# Side-chain replacements in a nanobody against a thiol:disulfide interchange protein

The target is a thiol:disulfide interchange protein from Planctomycetota, or possibly one domain of it.

Target sequence: MLRFAALMIFAFLDGSSSTAPAVTSSKEQPLPYEVAYKKAQDEKKPLVVLVGADWCAACKSMKSNTIVPMSQSGQLKEVIYTQVDKDAQPELASQVMQGNTLPQIVVFCQDDKGWKRFSLTGMQTERRVKELIGKAIEILPKRR

Starting nanobody (VHH): EVQLVESGGGLVQAGGSLRLSCVASGIDINGNRLAWYRQPPGNERDWVATILGPLISYADSVKGRFTVSRDNAKNTLYLQMNSLEPEDTATYYCWDKTNKIWGQGTLVTVSS

Co-folded model of the target and the binder:
């Protein structure tokens, strides 16, 4: 009765390899614009909006080479970050954007007169984005 | 006791301009999801514009002619209406979606 030696093959059935990918994808999505602006308002933080499109290679490069490193280094802790897709949300994108160049990064910040806008167009470095955020933070009255 | 009070309505000739005001109390107008609606005589309320924080969305029928603005010092939302047409005749309402409060409305009449 040698057929039961095949039970040794089930040692590969441990489930530890199947748990990682789905969790990582779900946790990394940016807030929708409507949620993000309310959070930025409530927390008195700048609202950072990246406008892009799925077909835009420079937009993908900005996410991977600028936004992700800034997030990992803690440079986005004092802002609320969101993304707007020009094709999925064309009216919202057109209000965030000035001109048609992608990507655009726009920082909205609230002072006592309302929302103020700061922006950069095209591919941008961490240093340039950090400077943009810094300008926005400077106008926050009584901000800590 | 959130309250919204519209003003600035009146009679204007076609092609003319009006600016409506919505003065808020009990809320901060920057923080709330606010909208302008209008109700033509004998009809249902139609959406005009929605305020989404720093952004504003307009109905196609008013885009390019109407502009929303704010004055936080006065806690006031404005609707600047240019190139008015008789079809713009309506009672105009300010609406706070967050608290589900309407203003009293202000009548705009556009004559030919």
């Amino acid at each position: 009765m040698l057929r039961f030696a095949a039970l040794m093959i089930f040692a590969f059935l441990d489930g530890s390899s199947s748990t990682a990918p789905a969790v990582t994808s779900s946790k990394e999505q940016p807030l929708p614009y409507e949620v993000a602006y309310k959070k930025a308002q409530d927390e008195k933080k700048p609202l950072v909006v990246l406008v892009g499109a799925d077909w835009c290679a420079a937009c993908k490069s900005m996410k991977s080479n600028t936004i992700v490193p800034m997030s990992q280094s803690g440079q986005l802790k004092e802002v609320i970050y969101t993304q707007v897709d020009k094709d999925a949300q064309p009216e919202l994108a057109s209000q965030v954007m000035q001109g048609n160049t992608l990507p655009q990064i726009v920082v909205f910040c609230q002072d006592d007169k309302g929302w103020k806008r700061f922006s950069l167009t095209g591919m941008q470095t961490e240093r340039r984005v950090k400077e943009l955020i810094g300008k926005a933070i400077e106008i926050l009255p009584k901000r800590r | 006791e959130v309250q919204l009070v519209e003003s600035g309505g009146g009679l204007v000739q076609a092609g003319g301009s009006l600016r409506l005001s919505c003065v808020a109390s009990g809320i901060d107008i920057n923080g709330n999801r606010l909208a302008w609606y209008r109700q033509p005589p004998g009809n249902e309320r139609d959406w005009v514009a929605t305020i989404l924080g720093p952004l504003i969305s307009y109905a196609d029928s008013v885009k390019g002619r109407f502009t929303v603005s704010r004055d936080n010092a006065k806690n006031t939302l404005y609707l600047q209406m240019n190139s008015l047409e008789p079809e713009d005749t309506a009672t105009y309402y300010c609406w706070d979606k967050t608290n589900k409060i309407w203003g009293q409305g202000t009548l705009v009449t556009v004559s030919s």

The target site combines a helix bearing Tyr33, Glu34, Tyr37, Lys38, Gln41 and Asp42, a helical patch of Leu92, Gln95 and Val96, and strand and loop residues between Phe108 and Trp115. Numbering is sequential along each chain and follows no antibody scheme. All structures and binding effects here are inferred by computation, not observed. Each mutant is compared with the parent, the best design so far.

1. Leu55Ile replaces a CDR2 leucine that lies against target Tyr33, Leu92, Gln95, Val96 and Phe108. The predicted effect is neutral, and the parent is kept. Isoleucine touches the same residues, and binder Gly31 gains a backbone hydrogen bond to target Lys38. This largely hydrophobic patch appears to accept either isomer.

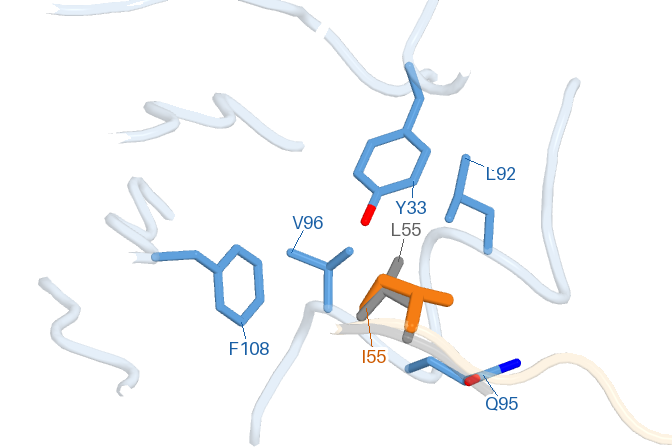
Leu55Ile, with the old side chain gray, the new one orange, and target Tyr33, Leu92, Gln95, Val96 and Phe108 blue. In every panel, a dashed line is a polar contact in that particular model; some don't hold up in repeat predictions, and the text doesn't count them.

2. Asn30Asp/Ile56Pro/Thr98Ser alters all three CDRs. Asn30 grazes target Gln41, Gln110 and Gly114, Ile56 makes a backbone hydrogen bond to target Gln95, and Thr98 has no stable contact. The mutant is expected to reduce affinity and is discarded. It has no reliably modelled binding position. Proline, which constrains the backbone and lacks an amide hydrogen, may disturb the bond to Gln95, but no replacement is isolated.

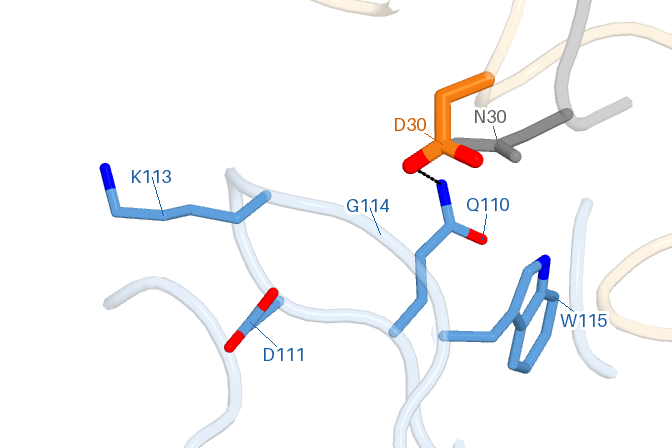
Asn30Asp beside target Gln110, Gly114 and Trp115.

3. Gly53Ser adds a side chain where CDR2 lightly brushes target Tyr37 and Trp115. The result is a predicted loss, so glycine stays. The complex cannot be modelled with confidence; the loop may need glycine's small size or backbone freedom.

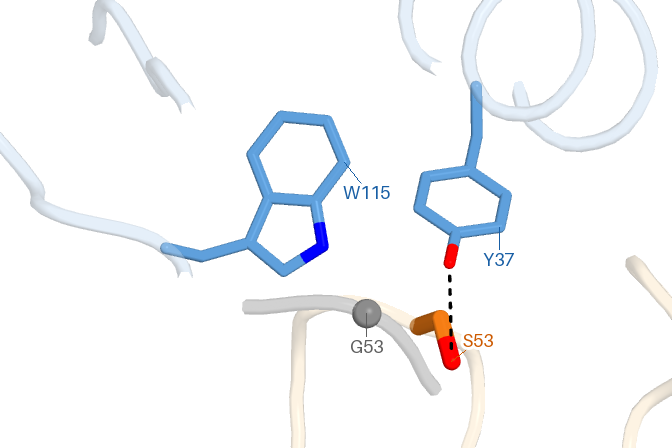
Gly53Ser near target Tyr37 and Trp115.

4. Pro54Asn replaces a CDR2 proline resting on target Tyr33, Phe108 and Trp115. The predicted effect is positive, and this mutant becomes the parent. Asn54 hydrogen-bonds to target Tyr33 and lies against Tyr37 and Trp115. The nanobody shifts: its Asp28 forms a salt bridge with target Lys38, and its Asn30 hydrogen-bonds to target Tyr37 and Gln41. Meanwhile, binder Arg33 loses its salt bridge to target Glu34, and binder Leu52 its backbone hydrogen bond to target Tyr33. The new polar contacts presumably outweigh those lost.

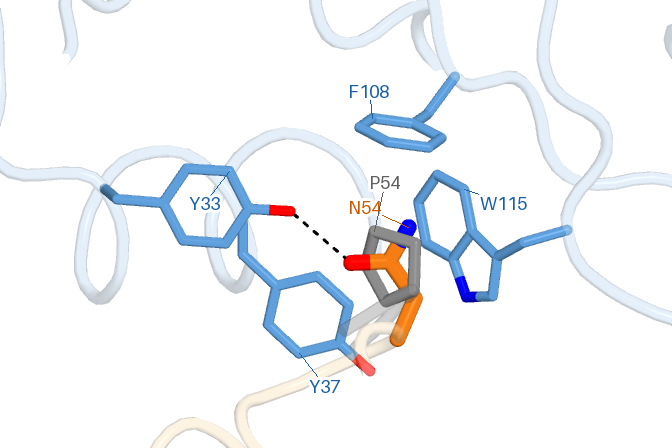
Pro54Asn among target Tyr33, Tyr37, Phe108 and Trp115.

5. Gly31Tyr/Asn54Pro/Thr98Asp again spans all three CDRs. Gly31 only skims target Glu34 and Lys38, Asn54 has the contacts just described, and Thr98 lacks a steady partner. A large predicted gain makes this the parent. Tyr31 lies along target Lys38, Gln41 and Asp42, with a hydrogen bond to Asp42 and a backbone hydrogen bond to Tyr37. Pro54 meets target Phe108 and Trp115, and Asp98 forms a salt bridge with target Lys38. As the nanobody shifts again, its Asp28 trades Lys38 for a hydrogen bond to target Gln41, and its Asn30 loses the bonds just acquired. Binder Arg33 regains its bridge to target Glu34, although close to the like-charged Lys38. Fuller engagement of the helix probably explains the gain, but no single replacement can be credited.

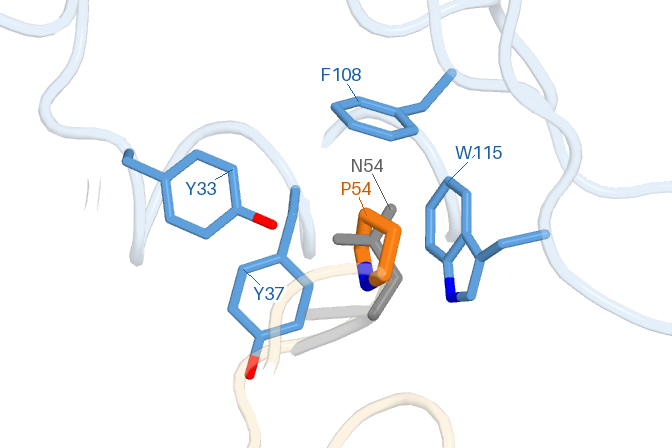
Asn54Pro with target Tyr33, Tyr37, Phe108 and Trp115.

6. Tyr31Gly/Arg33Tyr/Asp98Thr replaces the tyrosine on the helix and the residues paired with target Glu34 and Lys38. The predicted effect is strongly negative, and the parent stands. No dependable arrangement of the complex emerges. Removing the ring at 31 together with both salt bridges plausibly weakens the hold on the helix, though their shares cannot be separated.

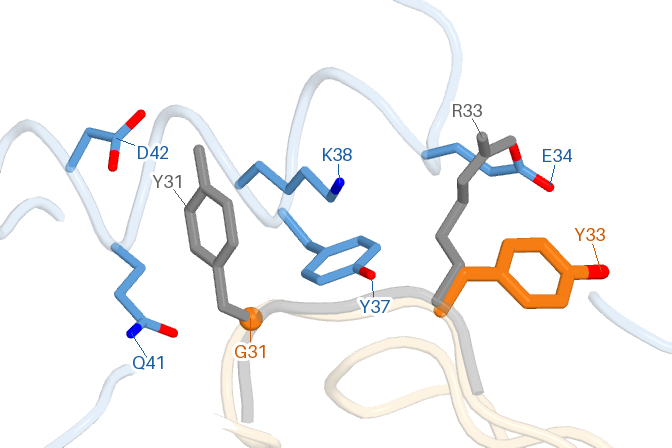
Tyr31Gly/Arg33Tyr overlaid on the parent's pose, with target Glu34, Tyr37, Lys38, Gln41 and Asp42.

7. Ile56Thr puts a smaller, polar residue at the CDR2 position that has a backbone hydrogen bond to target Gln95. It is expected to reduce affinity sharply and is not retained. Thr56 scarcely reaches Gln95, and binder Leu55 loses contact with target Leu92. Isoleucine may help hold this backbone segment in place.

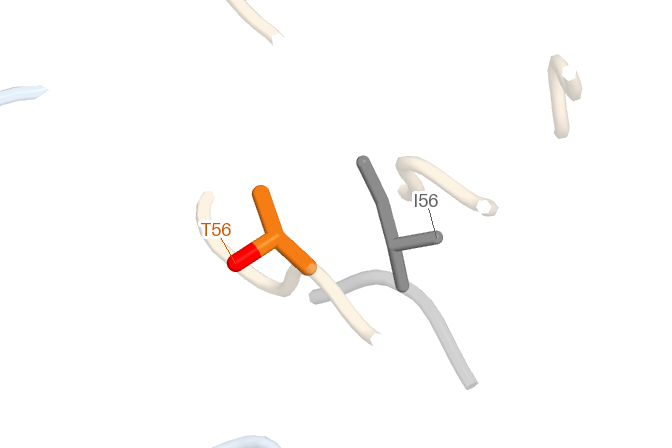
Ile56Thr, with no target residue near enough to be drawn.

8. Leu52Val shortens a CDR2 residue that touches target Tyr33, Glu34 and Tyr37 and has a backbone hydrogen bond to Tyr33 in this parent. The predicted loss is large, and the parent is unchanged. Val52 keeps that bond but packs only against Tyr37. Binder Leu55 loses target Leu92, and framework Asn72 loses its hydrogen bond to the backbone of target Lys113. Valine's branching next to the backbone may distort the loop.

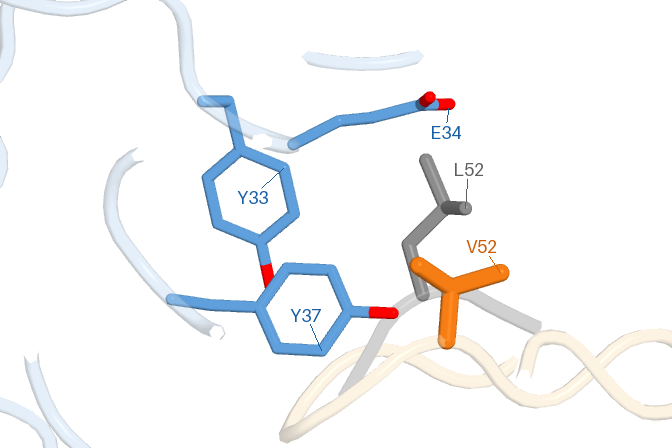
Leu52Val beside target Tyr33, Glu34 and Tyr37.

9. Tyr31Arg replaces the CDR1 ring that lies on target Lys38, Gln41 and Asp42. The predicted effect is negative, so tyrosine remains. Arginine preserves this packing and the backbone bond to target Tyr37, and forms a salt bridge with Asp42, while binder Asn30 gains contact with target Gln110. However, the new positive charge sits near Lys38, and repulsion may outweigh these additions.

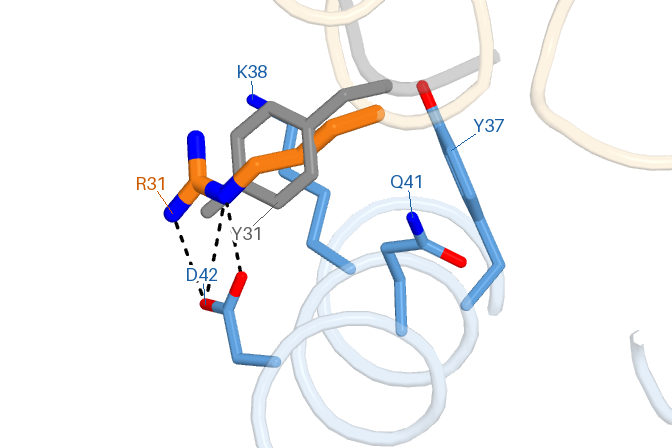
Tyr31Arg with target Tyr37, Lys38, Gln41 and Asp42.

10. Pro54Leu enlarges the residue seated on target Phe108 and Trp115. A large predicted loss leaves proline in place. The nanobody cannot be positioned reliably. Since both proline and asparagine are accommodated, leucine is perhaps too bulky or poorly suited to the loop's shape.

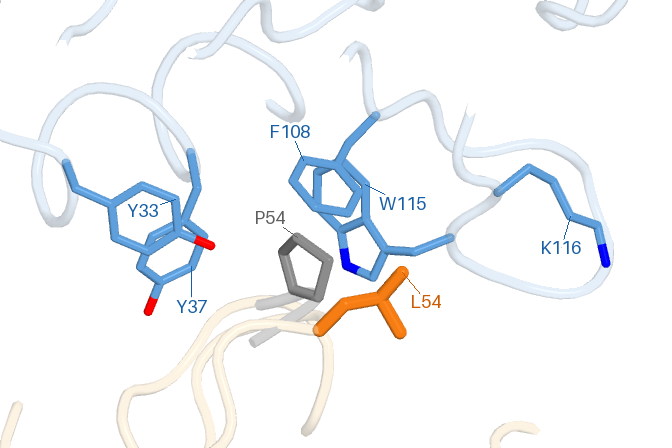
Pro54Leu overlaid on the parent's pose, with target Tyr33, Tyr37, Phe108 and Trp115.

11. Leu55Asn introduces an amide where leucine contacts target Tyr33, Leu92, Gln95, Val96 and Phe108. This is expected to reduce affinity greatly and is rejected. No trustworthy binding geometry results. Given the tolerance of isoleucine, the likely cost is placing a polar group against a hydrophobic patch.

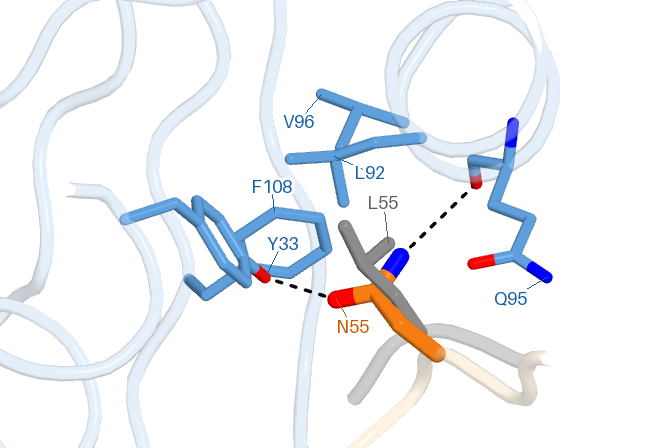
Leu55Asn among target Tyr33, Leu92, Gln95, Val96 and Phe108.

12. Asn30Ser/Ile56Leu/Ser57Asp alters CDR1 and CDR2. Asn30 grazes target Tyr37, Gln41, Gln110 and Trp115, Ile56 has its backbone bond to target Gln95, and Ser57 touches target Glu91. The predicted effect is strongly negative, and none is carried forward. The modelled placement is too uncertain to assign contacts. Asp57 might repel Glu91, but either other replacement could be responsible.

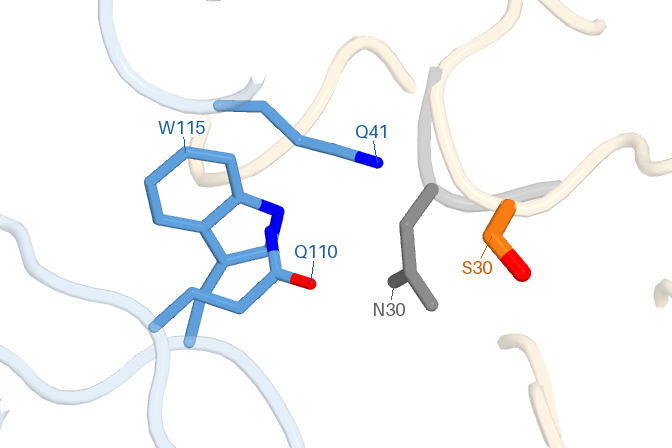
Asn30Ser overlaid on the parent's pose, with target Gln41, Gln110 and Trp115.

13. Leu52Ala trims the side chain touching target Tyr33, Glu34 and Tyr37 to a methyl group. The mutant is expected to enhance affinity and becomes the parent. Ala52 keeps the backbone bond to Tyr33 and the packing against Tyr37, while binder Leu55 loses target Leu92. These contacts do not explain the gain. Unlike valine, however, alanine is unbranched and preserves the bond from binder Asn72 to target Lys113, so it may let the loop settle with less strain.

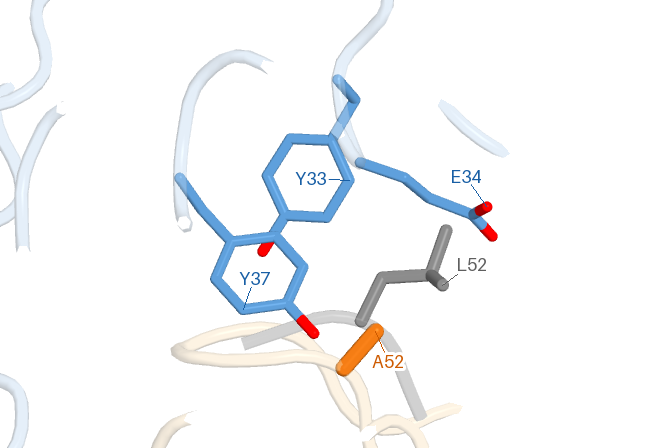
Leu52Ala beside target Tyr33, Glu34 and Tyr37.

14. Ser57Leu enlarges a CDR2 residue that now rests against target Gln95. The predicted loss is large, and serine is kept. Leu57 reaches target Leu92 as well as Gln95, and binder Lys63 and Lys97 form salt bridges with target Glu91 and Glu34, respectively. However, binder Asp28 loses its bond to target Gln41, and binder Asn30 loses the packing and backbone hydrogen bond it makes with target Trp115 in the parent. The added contacts apparently fail to compensate for loosening CDR1.

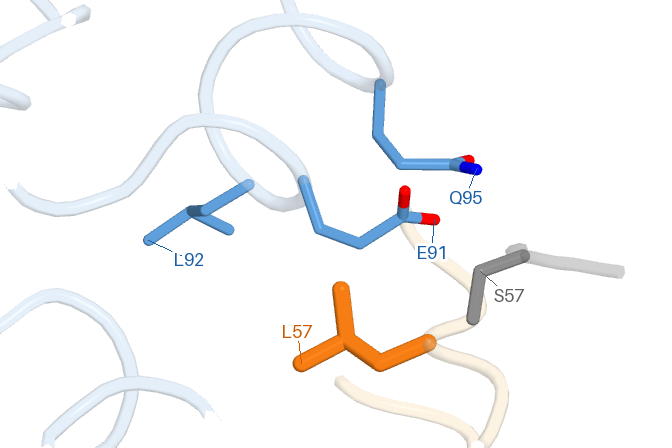
Ser57Leu near target Glu91, Leu92 and Gln95.

15. Asp28Gly replaces the CDR1 aspartate hydrogen-bonded to target Gln41. The predicted effect is strongly negative, and the parent is retained. The model yields no convincing complex. Both the missing carboxylate and a more flexible loop could contribute.

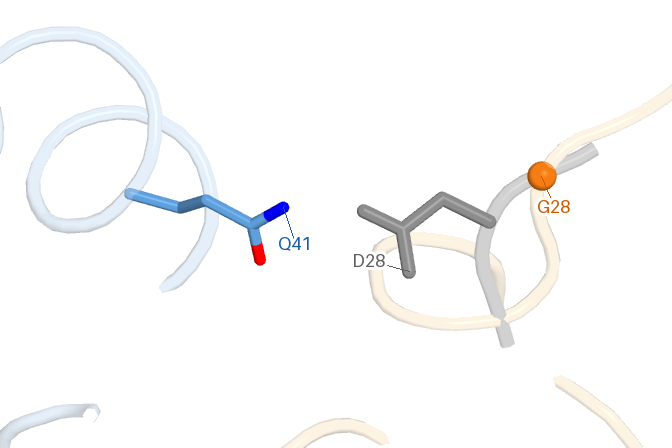
Asp28Gly overlaid on the parent's pose, with target Gln41.

The best design is mutant 13, which carries Gly31Tyr/Leu52Ala/Thr98Asp relative to the start. It shows a large predicted gain over that design, and its interface is modelled with confidence.

Final sequence: EVQLVESGGGLVQAGGSLRLSCVASGIDINYNRLAWYRQPPGNERDWVATIAGPLISYADSVKGRFTVSRDNAKNTLYLQMNSLEPEDTATYYCWDKDNKIWGQGTLVTVSS

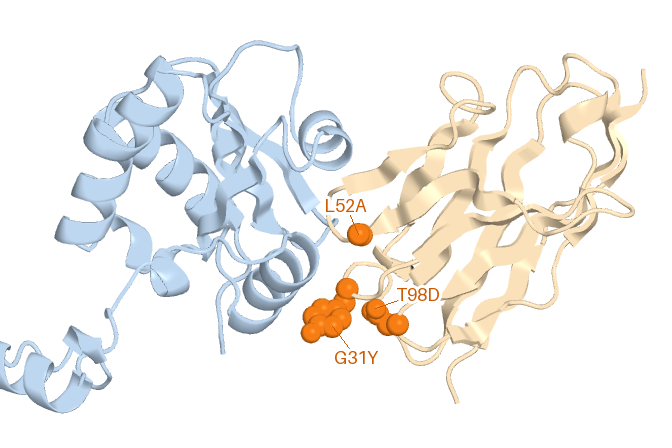
The final complex, with the target pale blue, the binder pale orange and side chains that differ from the start as orange spheres.

The predictions favor a binder that engages both the target's polar helix face and the neighboring hydrophobic surface. Along the helix, they favor a tyrosine at binder position 31 reaching target Asp42, an aspartate at 28 bonding to target Gln41, and complementary charges, with binder Arg33 facing target Glu34 and binder Asp98 facing target Lys38. Neither charge pair is tested alone. On the hydrophobic surface, they favor a compact residue at binder position 54, proline in the best design, and leucine or isoleucine at 55. Binder Ala52, Gly53, Ile56 and Ser57 appear to support this loop, while Asn30 and Asn72 hold target Trp115 and Lys113.

The predictions disfavor arginine at binder position 31, valine at 52, serine at 53, leucine at 54 or 57, polar replacements at 55 or 56, and glycine at 28.